# Design review of a minibinder against a YbjN domain-containing protein

The target is a YbjN domain-containing protein from Actinomycetota.

Target sequence: MADDTAAAHVPDDPYADDPPTTPEELGRIEALVDAWAARELADNPVVAAVERGDESGVRRWFVRVHGEEKDVSTIWLTLRQRTLHYETYVMPAPEENHARFYEHLLRRNIALTGVAFAIGIEDAVFLHGAIPARTVDEVALDRILGVVYATVEQCFRPALRIGYASRFA

Starting minibinder sequence: MIIRAKKTGSNPYITSAPYFDEEDPDIYIFIDALKKPETGEYYPFTIKLNGITYDVEVEDDDESNELILTLRR

The predicted pose of the binder on its target:
Amino acid sequence: MADDTAAAHVPDDPYADDPPTTPEELGRIEALVDAWAARELADNPVVAAVERGDESGVRRWFVRVHGEEKDVSTIWLTLRQRTLHYETYVMPAPEENHARFYEHLLRRNIALTGVAFAIGIEDAVFLHGAIPARTVDEVALDRILGVVYATVEQCFRPALRIGYASRFA
Amino acid sequence: MIIRAKKTGSNPYITSAPYFDEEDPDIYIFIDALKKPETGEYYPFTIKLNGITYDVEVEDDDESNELILTLRR
């Protein structure tokens, strides 16, 4: 009697067969992120510090970077059940030209891949994104760091000149 | 040099303080001050203002709700 547990059948729901991220798989991904962060701290000249969040049950990394346009930024990585979320605080809510300021950021969003500007707590500007947890590898992490860093460097000063224009008169 | 900046928008791990210098409009600081998880003290860091690199130490002034940034170079 053949043991046929793998019937060739196309599922009706394209996500019905997606397995959840197991605790073992999350642990492997966490170790991968730990190792990647340590290598970035040792080898990447813009990375000044890496720390883990201390909140119980939360898998979080803080990566502090130094830029030319924005001198110091912290990039948060949070590993959740199905996603790796990443974000950085870009600047506070603008002092003026609110409509032009937010329109400028929205227009930049269309050209971005894997990140977007958003309004967060206290109307501050964040840059954020997420990828599926099971797709996390060193290449993906390098891409996340690169795109977040480059986007902040490209957009920080132009946005500052709009939202804080009177400071530069 | 010592800079005092009002705290704005923070989460439990990061305190941000915008600063615009009153005398030199080319001096401004937008930084995320990262706290050490176990002590609540801020990590020191460096910044670059008008091409000059400074070592920065951060501390709270709870009385005025400000960050005190001590810049040395």

All structures and binding outcomes here are computed predictions, and none comes from an experiment.

Mutant 1. D32S, in the binder's third strand, ranks lower than the starting design, which remains the running best. The mutation replaces a negative charge with a small hydroxyl side chain. Neither sequence is placed on the target with confidence, so there are no reliable contacts to explain the drop.

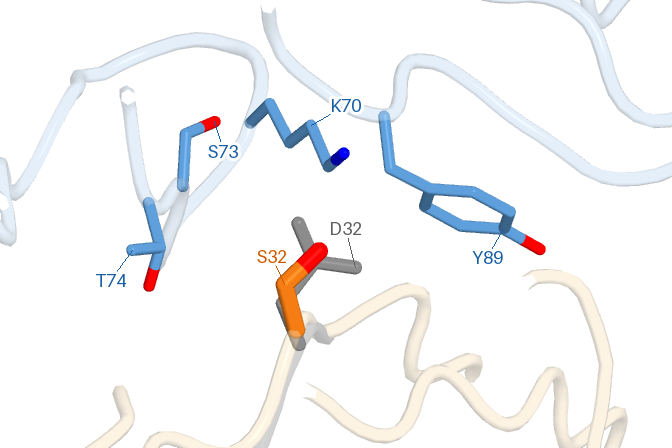
D32S near target Lys70, Ser73, Thr74 and Tyr89, with the old side chain in gray, the new one in orange and target residues in blue. These views use one predicted model apiece and draw its polar contacts as dashes; the text goes by what most predictions agree on, which may be fewer bonds.

Mutant 2. With F30Q, also in the third strand, predicted binding is weaker. A polar amide takes the place of an aromatic ring. Losing hydrophobic surface may be the cost, but the binder's position is uncertain both before and after the change.

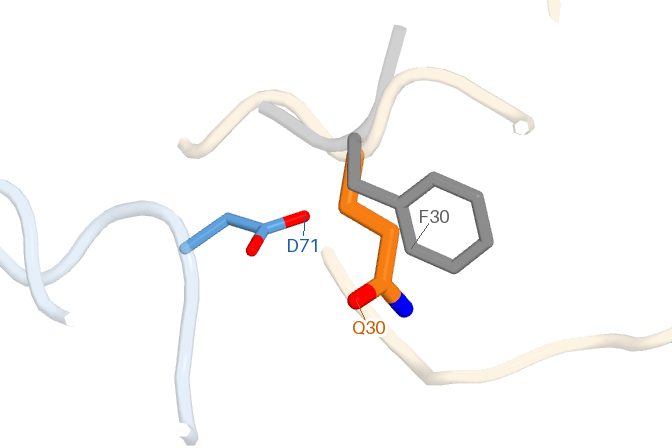
F30Q near target Asp71, with the old binder laid onto the new pose.

Mutant 3. A33V ranks about level with the starting design and is not kept. Valine is branched and generally suits a strand, but adding it to the third strand still leaves the binder without a well-defined place on the target.

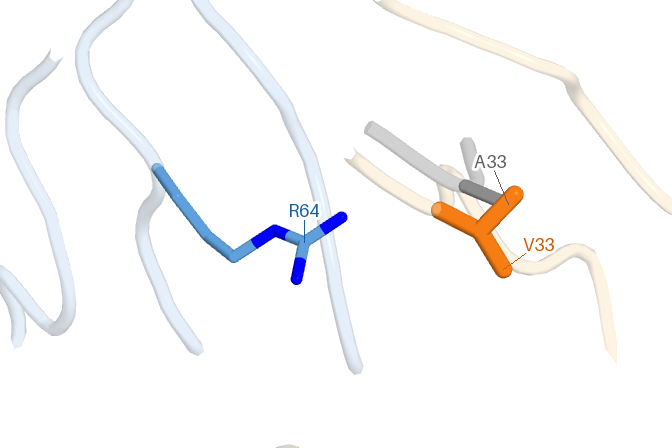
A33V shown with target Arg64.

Mutant 4. F20L, in the second strand, comes out behind in the prediction. Leucine keeps the position hydrophobic while giving up the flat ring. Size or shape may matter here, although the modelled complex is too uncertain to show how.

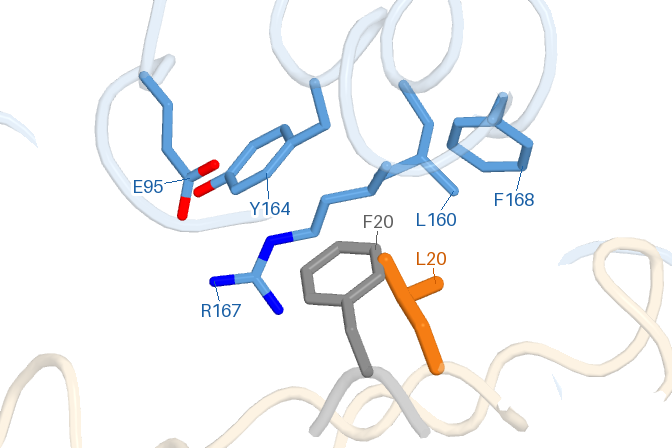
F20L with target Glu95, Leu160, Tyr164, Arg167 and Phe168.

Mutant 5. A33E weakens predicted binding. Since valine makes little difference at this third-strand position, the charge or length of glutamate could be responsible. There is no dependable pose against which to check that inference.

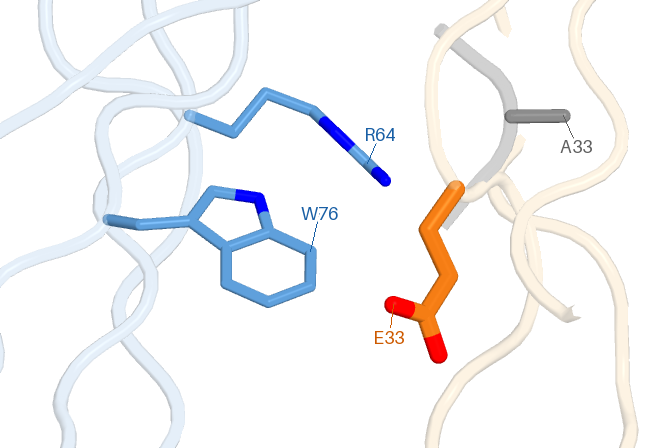
A33E alongside target Arg64 and Trp76.

Mutant 6. Y28R ranks lower than the starting design. An aromatic residue in the third strand becomes a long, flexible, positively charged one. The docking remains unresolved, so the loss cannot be traced to any target residue.

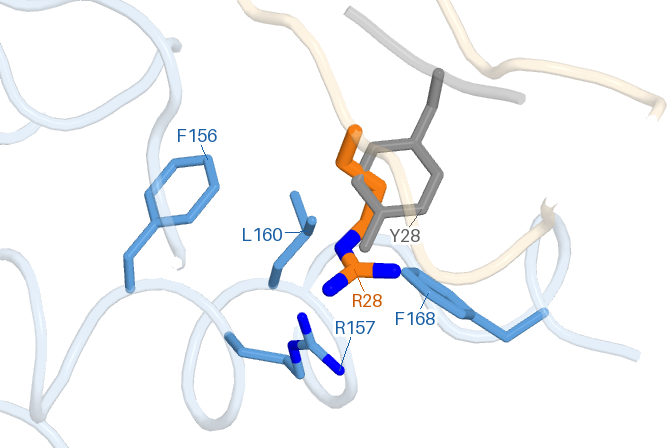
Y28R with target Phe156, Arg157, Leu160 and Phe168.

Mutant 7. The loop mutation P25W comes out behind. It removes proline's restraint on the backbone between the second and third strands and adds a bulky indole. Without a trustworthy pose, neither effect can be singled out.

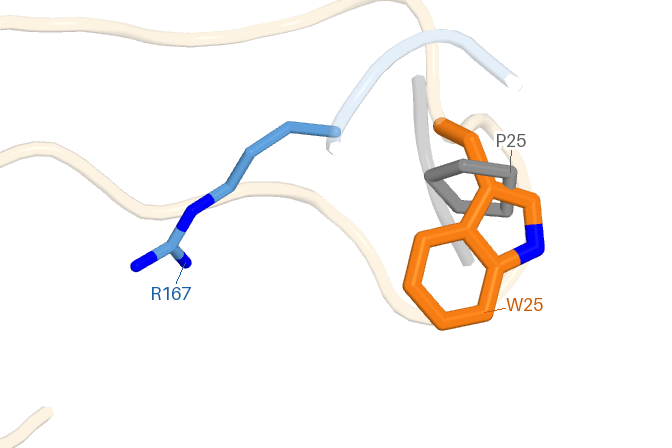
P25W near target Arg167.

Mutant 8. Predicted binding is weaker for F20M, and the starting design is still the running best. Again, no reliable contacts are available. Both leucine and methionine fall short of the binder's Phe20, which suggests that this second-strand position needs more than a hydrophobic side chain, perhaps the ring itself.

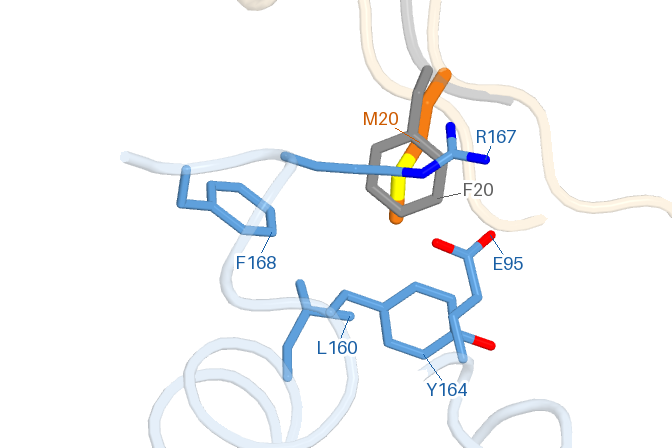
F20M with target Glu95, Leu160, Tyr164, Arg167 and Phe168.

Mutant 9. G9W, in the first strand, ranks higher and becomes the running best. The binder now has a confident placement, with its Trp9 lying against target Trp76, Tyr89 and Phe126. Glycine has no side chain to offer this aromatic cluster, whereas an indole can cover a broad nonpolar surface. That added packing plausibly anchors the binder in one orientation.

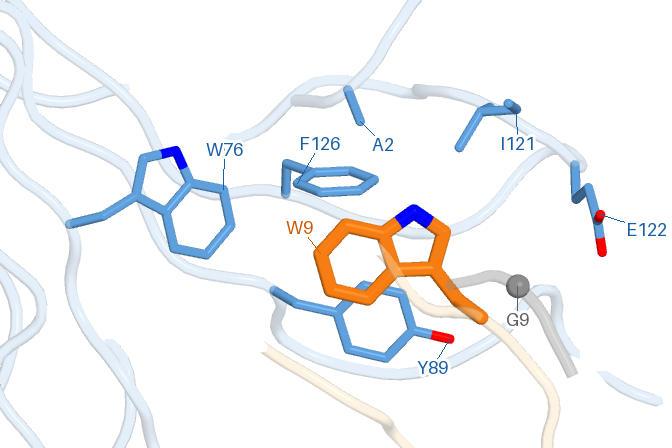
G9W among target residues including Trp76, Tyr89 and Phe126.

Mutant 10. Adding Y13M in the second strand makes predicted binding stronger, and it is carried forward with G9W. The binder's Tyr13 rests against target Gly53 and Phe62 and forms hydrogen bonds with Asp54, including one to its backbone. Met13 gives up those bonds, keeps both packing partners and also reaches target Glu51. Elsewhere, binder Phe30 gains a backbone-to-backbone hydrogen bond with target Val72, while binder Pro18 loses its packing against target Pro92. The flexible methionine may fit beside Phe62 more easily, and the bonds to Asp54 appear dispensable.

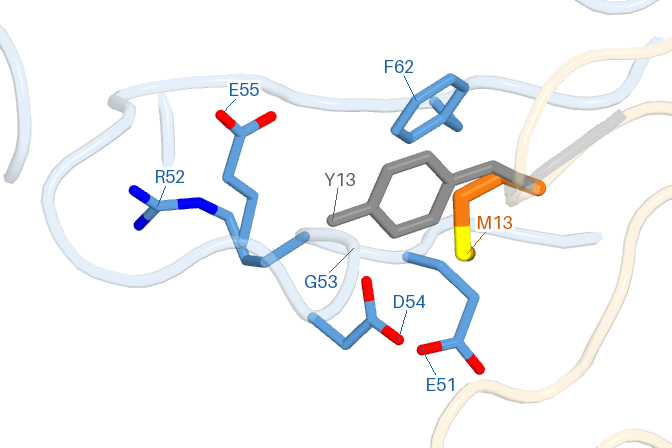
Y13M with target Phe62 and the stretch from Glu51 to Glu55.

Mutant 11. I29W ranks far lower than the running best. The binder's Ile29, in the third strand, only grazes target Asp71, yet with tryptophan there the whole complex becomes uncertain. So small a contact does not explain so large a loss. The indole may crowd the binder's own fold or disturb the strand's approach to the target.

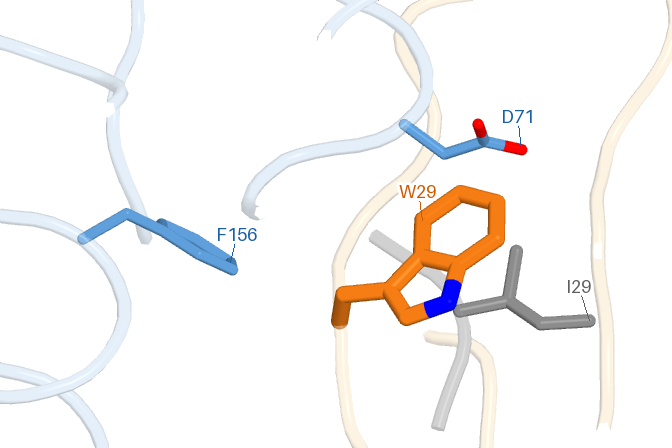
I29W near target Asp71 and Phe156.

Mutant 12. With D32E, predicted binding is much weaker. In the third strand, binder Asp32 forms a salt bridge with target Lys70, sits against Ser73, and uses its backbone to hydrogen-bond with Thr74 and with the backbone of Val72. Glu32 retains the salt bridge and the Ser73 contact, touches target Tyr89, and bonds to target Arg64 and the backbone of Thr74. However, binder positions 30 and 32 both lose their backbone pairing with target Val72. Binder Ile31 also leaves Val72, and Met13 leaves target Gly53. One extra methylene seems to push the paired strands out of alignment, even though the charge is preserved.

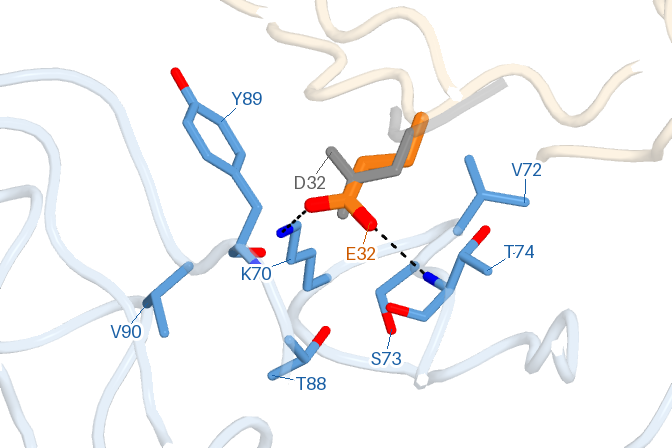
D32E with target residues including Lys70, Val72, Ser73, Thr74 and Tyr89.

Mutant 13. Y28L comes out behind in the prediction. The ring of binder Tyr28 lies against Leu160 and Phe168 on the target's helical surface, while leucine only brushes these two and Arg157. Binder Phe30 picks up target Met91 but loses its backbone bond with Val72, and binder Met13 loses target Gly53. Leucine probably lacks the reach and flat face needed to cover this patch. A preference for an aromatic ring would also fit the earlier result with arginine.

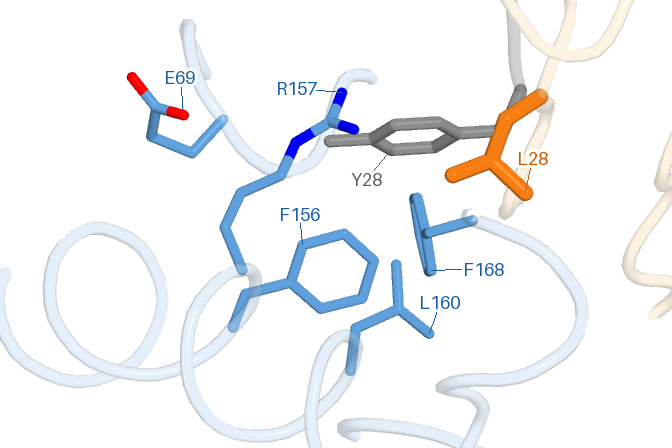
Y28L with target Glu69, Phe156, Arg157, Leu160 and Phe168.

Mutant 14. P18M, in the second strand, ranks far higher and joins G9W and Y13M in the running best. Binder Pro18 makes only a glancing contact with target Pro92, whereas Met18 settles against Tyr164 on a target helix. Binder Asp32 now packs against target Thr74 and bonds to its backbone, and the backbone of binder Tyr43 bonds to target Arg64. The contact between binder Met13 and target Gly53 is lost. Methionine is a good partner for an aromatic ring, and removing proline restores a backbone NH and may let the strand relax. Either effect could contribute, and this mutant does not separate them.

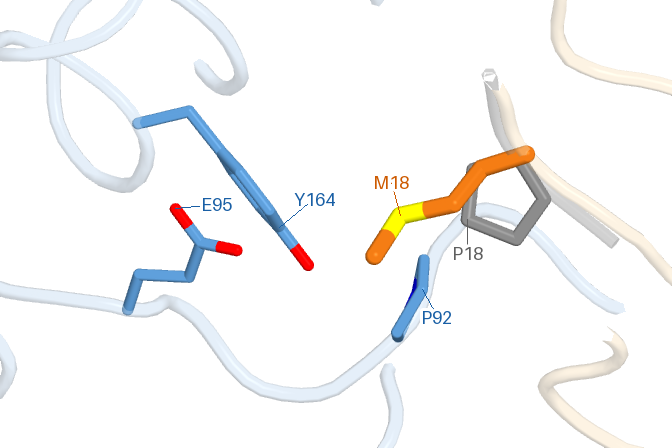
P18M with target Pro92, Glu95 and Tyr164.

Mutant 15. S16T leaves predicted binding essentially unchanged, so serine stays. Both residues contact target Tyr89 from the second strand, and threonine's extra methyl finds no new partner. Binder Phe30 loses its backbone hydrogen bonds with target Asp71 and Val72 at no evident cost, a reason not to read too much into any one modelled bond.

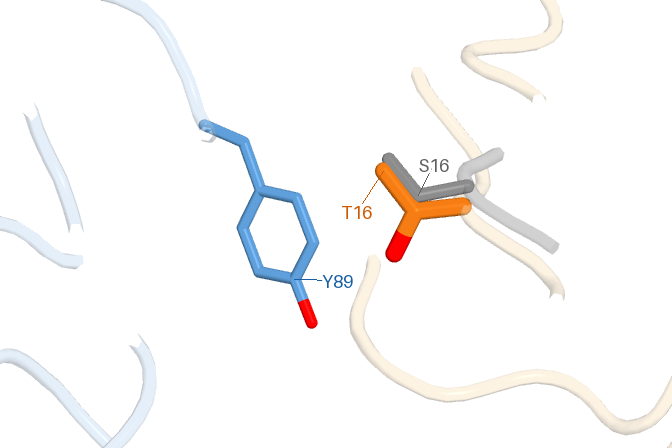
S16T beside target Tyr89.

Mutant 16. F30E comes out far behind the running best. From the third strand, binder Phe30 nestles against target Lys70, Pro92, Phe156 and Leu160, while its backbone bonds with Asp71 and Val72. Glu30 forms a salt bridge with Lys70 and still touches Pro92 and Phe156, but loses Leu160 and those backbone bonds. The Asp32 and Tyr43 contacts that arrive with P18M also disappear, although binder Met18 gains target Pro92 and binder Pro25 gains target Phe168. A salt bridge apparently cannot repay the cost of putting a charge in this largely nonpolar site. The weaker prediction for glutamine also fits a need for a hydrophobic side chain.

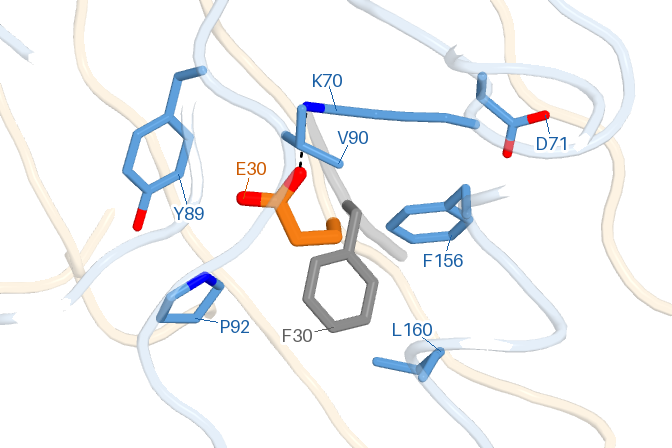
F30E among target residues including Lys70, Asp71, Pro92, Phe156 and Leu160.

Mutant 17. P12K ranks about the same as the running best and is not adopted. Binder Pro12 sits in a loop and just skims target Asp54. Lysine could in principle pair with that acidic residue, but it makes no lasting contact with the target and probably stays in solvent.

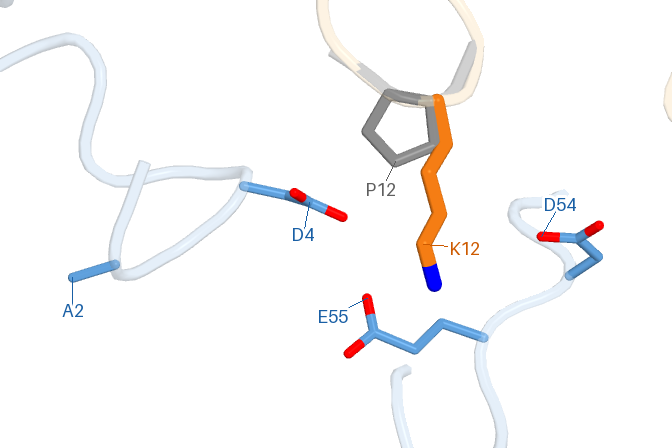
P12K with target Ala2, Asp4, Asp54 and Glu55.

The best design overall is mutant 14, which carries G9W, Y13M and P18M. It ranks far higher than the starting design, and its interface is predicted with confidence.

Final sequence: MIIRAKKTWSNPMITSAMYFDEEDPDIYIFIDALKKPETGEYYPFTIKLNGITYDVEVEDDDESNELILTLRR

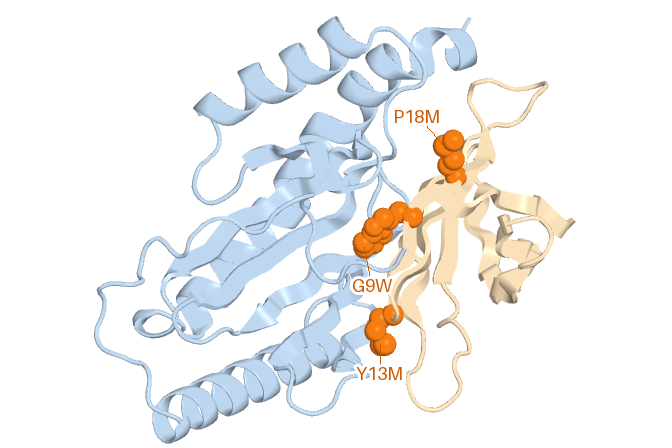
The whole final complex, with the target in pale blue, the binder in pale orange and the side chains changed by G9W, Y13M and P18M as orange spheres.

The predictions favor a binder that pairs its third strand with the target's backbone around Val72 and covers the nearby hydrophobic patches. At binder position 9, they favor tryptophan against target Trp76, Tyr89 and Phe126. Methionine is preferred to tyrosine at position 13, beside target Glu51 and Phe62, and strongly preferred to proline at position 18, against target Tyr164.

They also favor keeping the binder's aromatic rings on the target's helical surface. Binder Phe20 meets target Tyr164, Arg167 and Phe168. Binder Tyr28 covers target Leu160 and Phe168 and hydrogen-bonds with Arg157, and binder Phe30 fills the site lined by target Pro92, Phe156 and Leu160. At position 32, the short acidic side chain of aspartate reaches target Lys70 while preserving the strand pairing, and it ranks above both serine and glutamate. Binder Ile14, Leu34 and Tyr43 add further contacts, but no mutant tests their importance.

The changes to avoid, according to the predictions, are replacing the rings at binder positions 20, 28 and 30, especially with an acid at 30, lengthening Asp32 or removing its charge, placing tryptophan at 25 or 29, and placing glutamate at 33. Lysine at 12, threonine at 16 and valine at 33 bring no predicted gain in the designs where they are tried.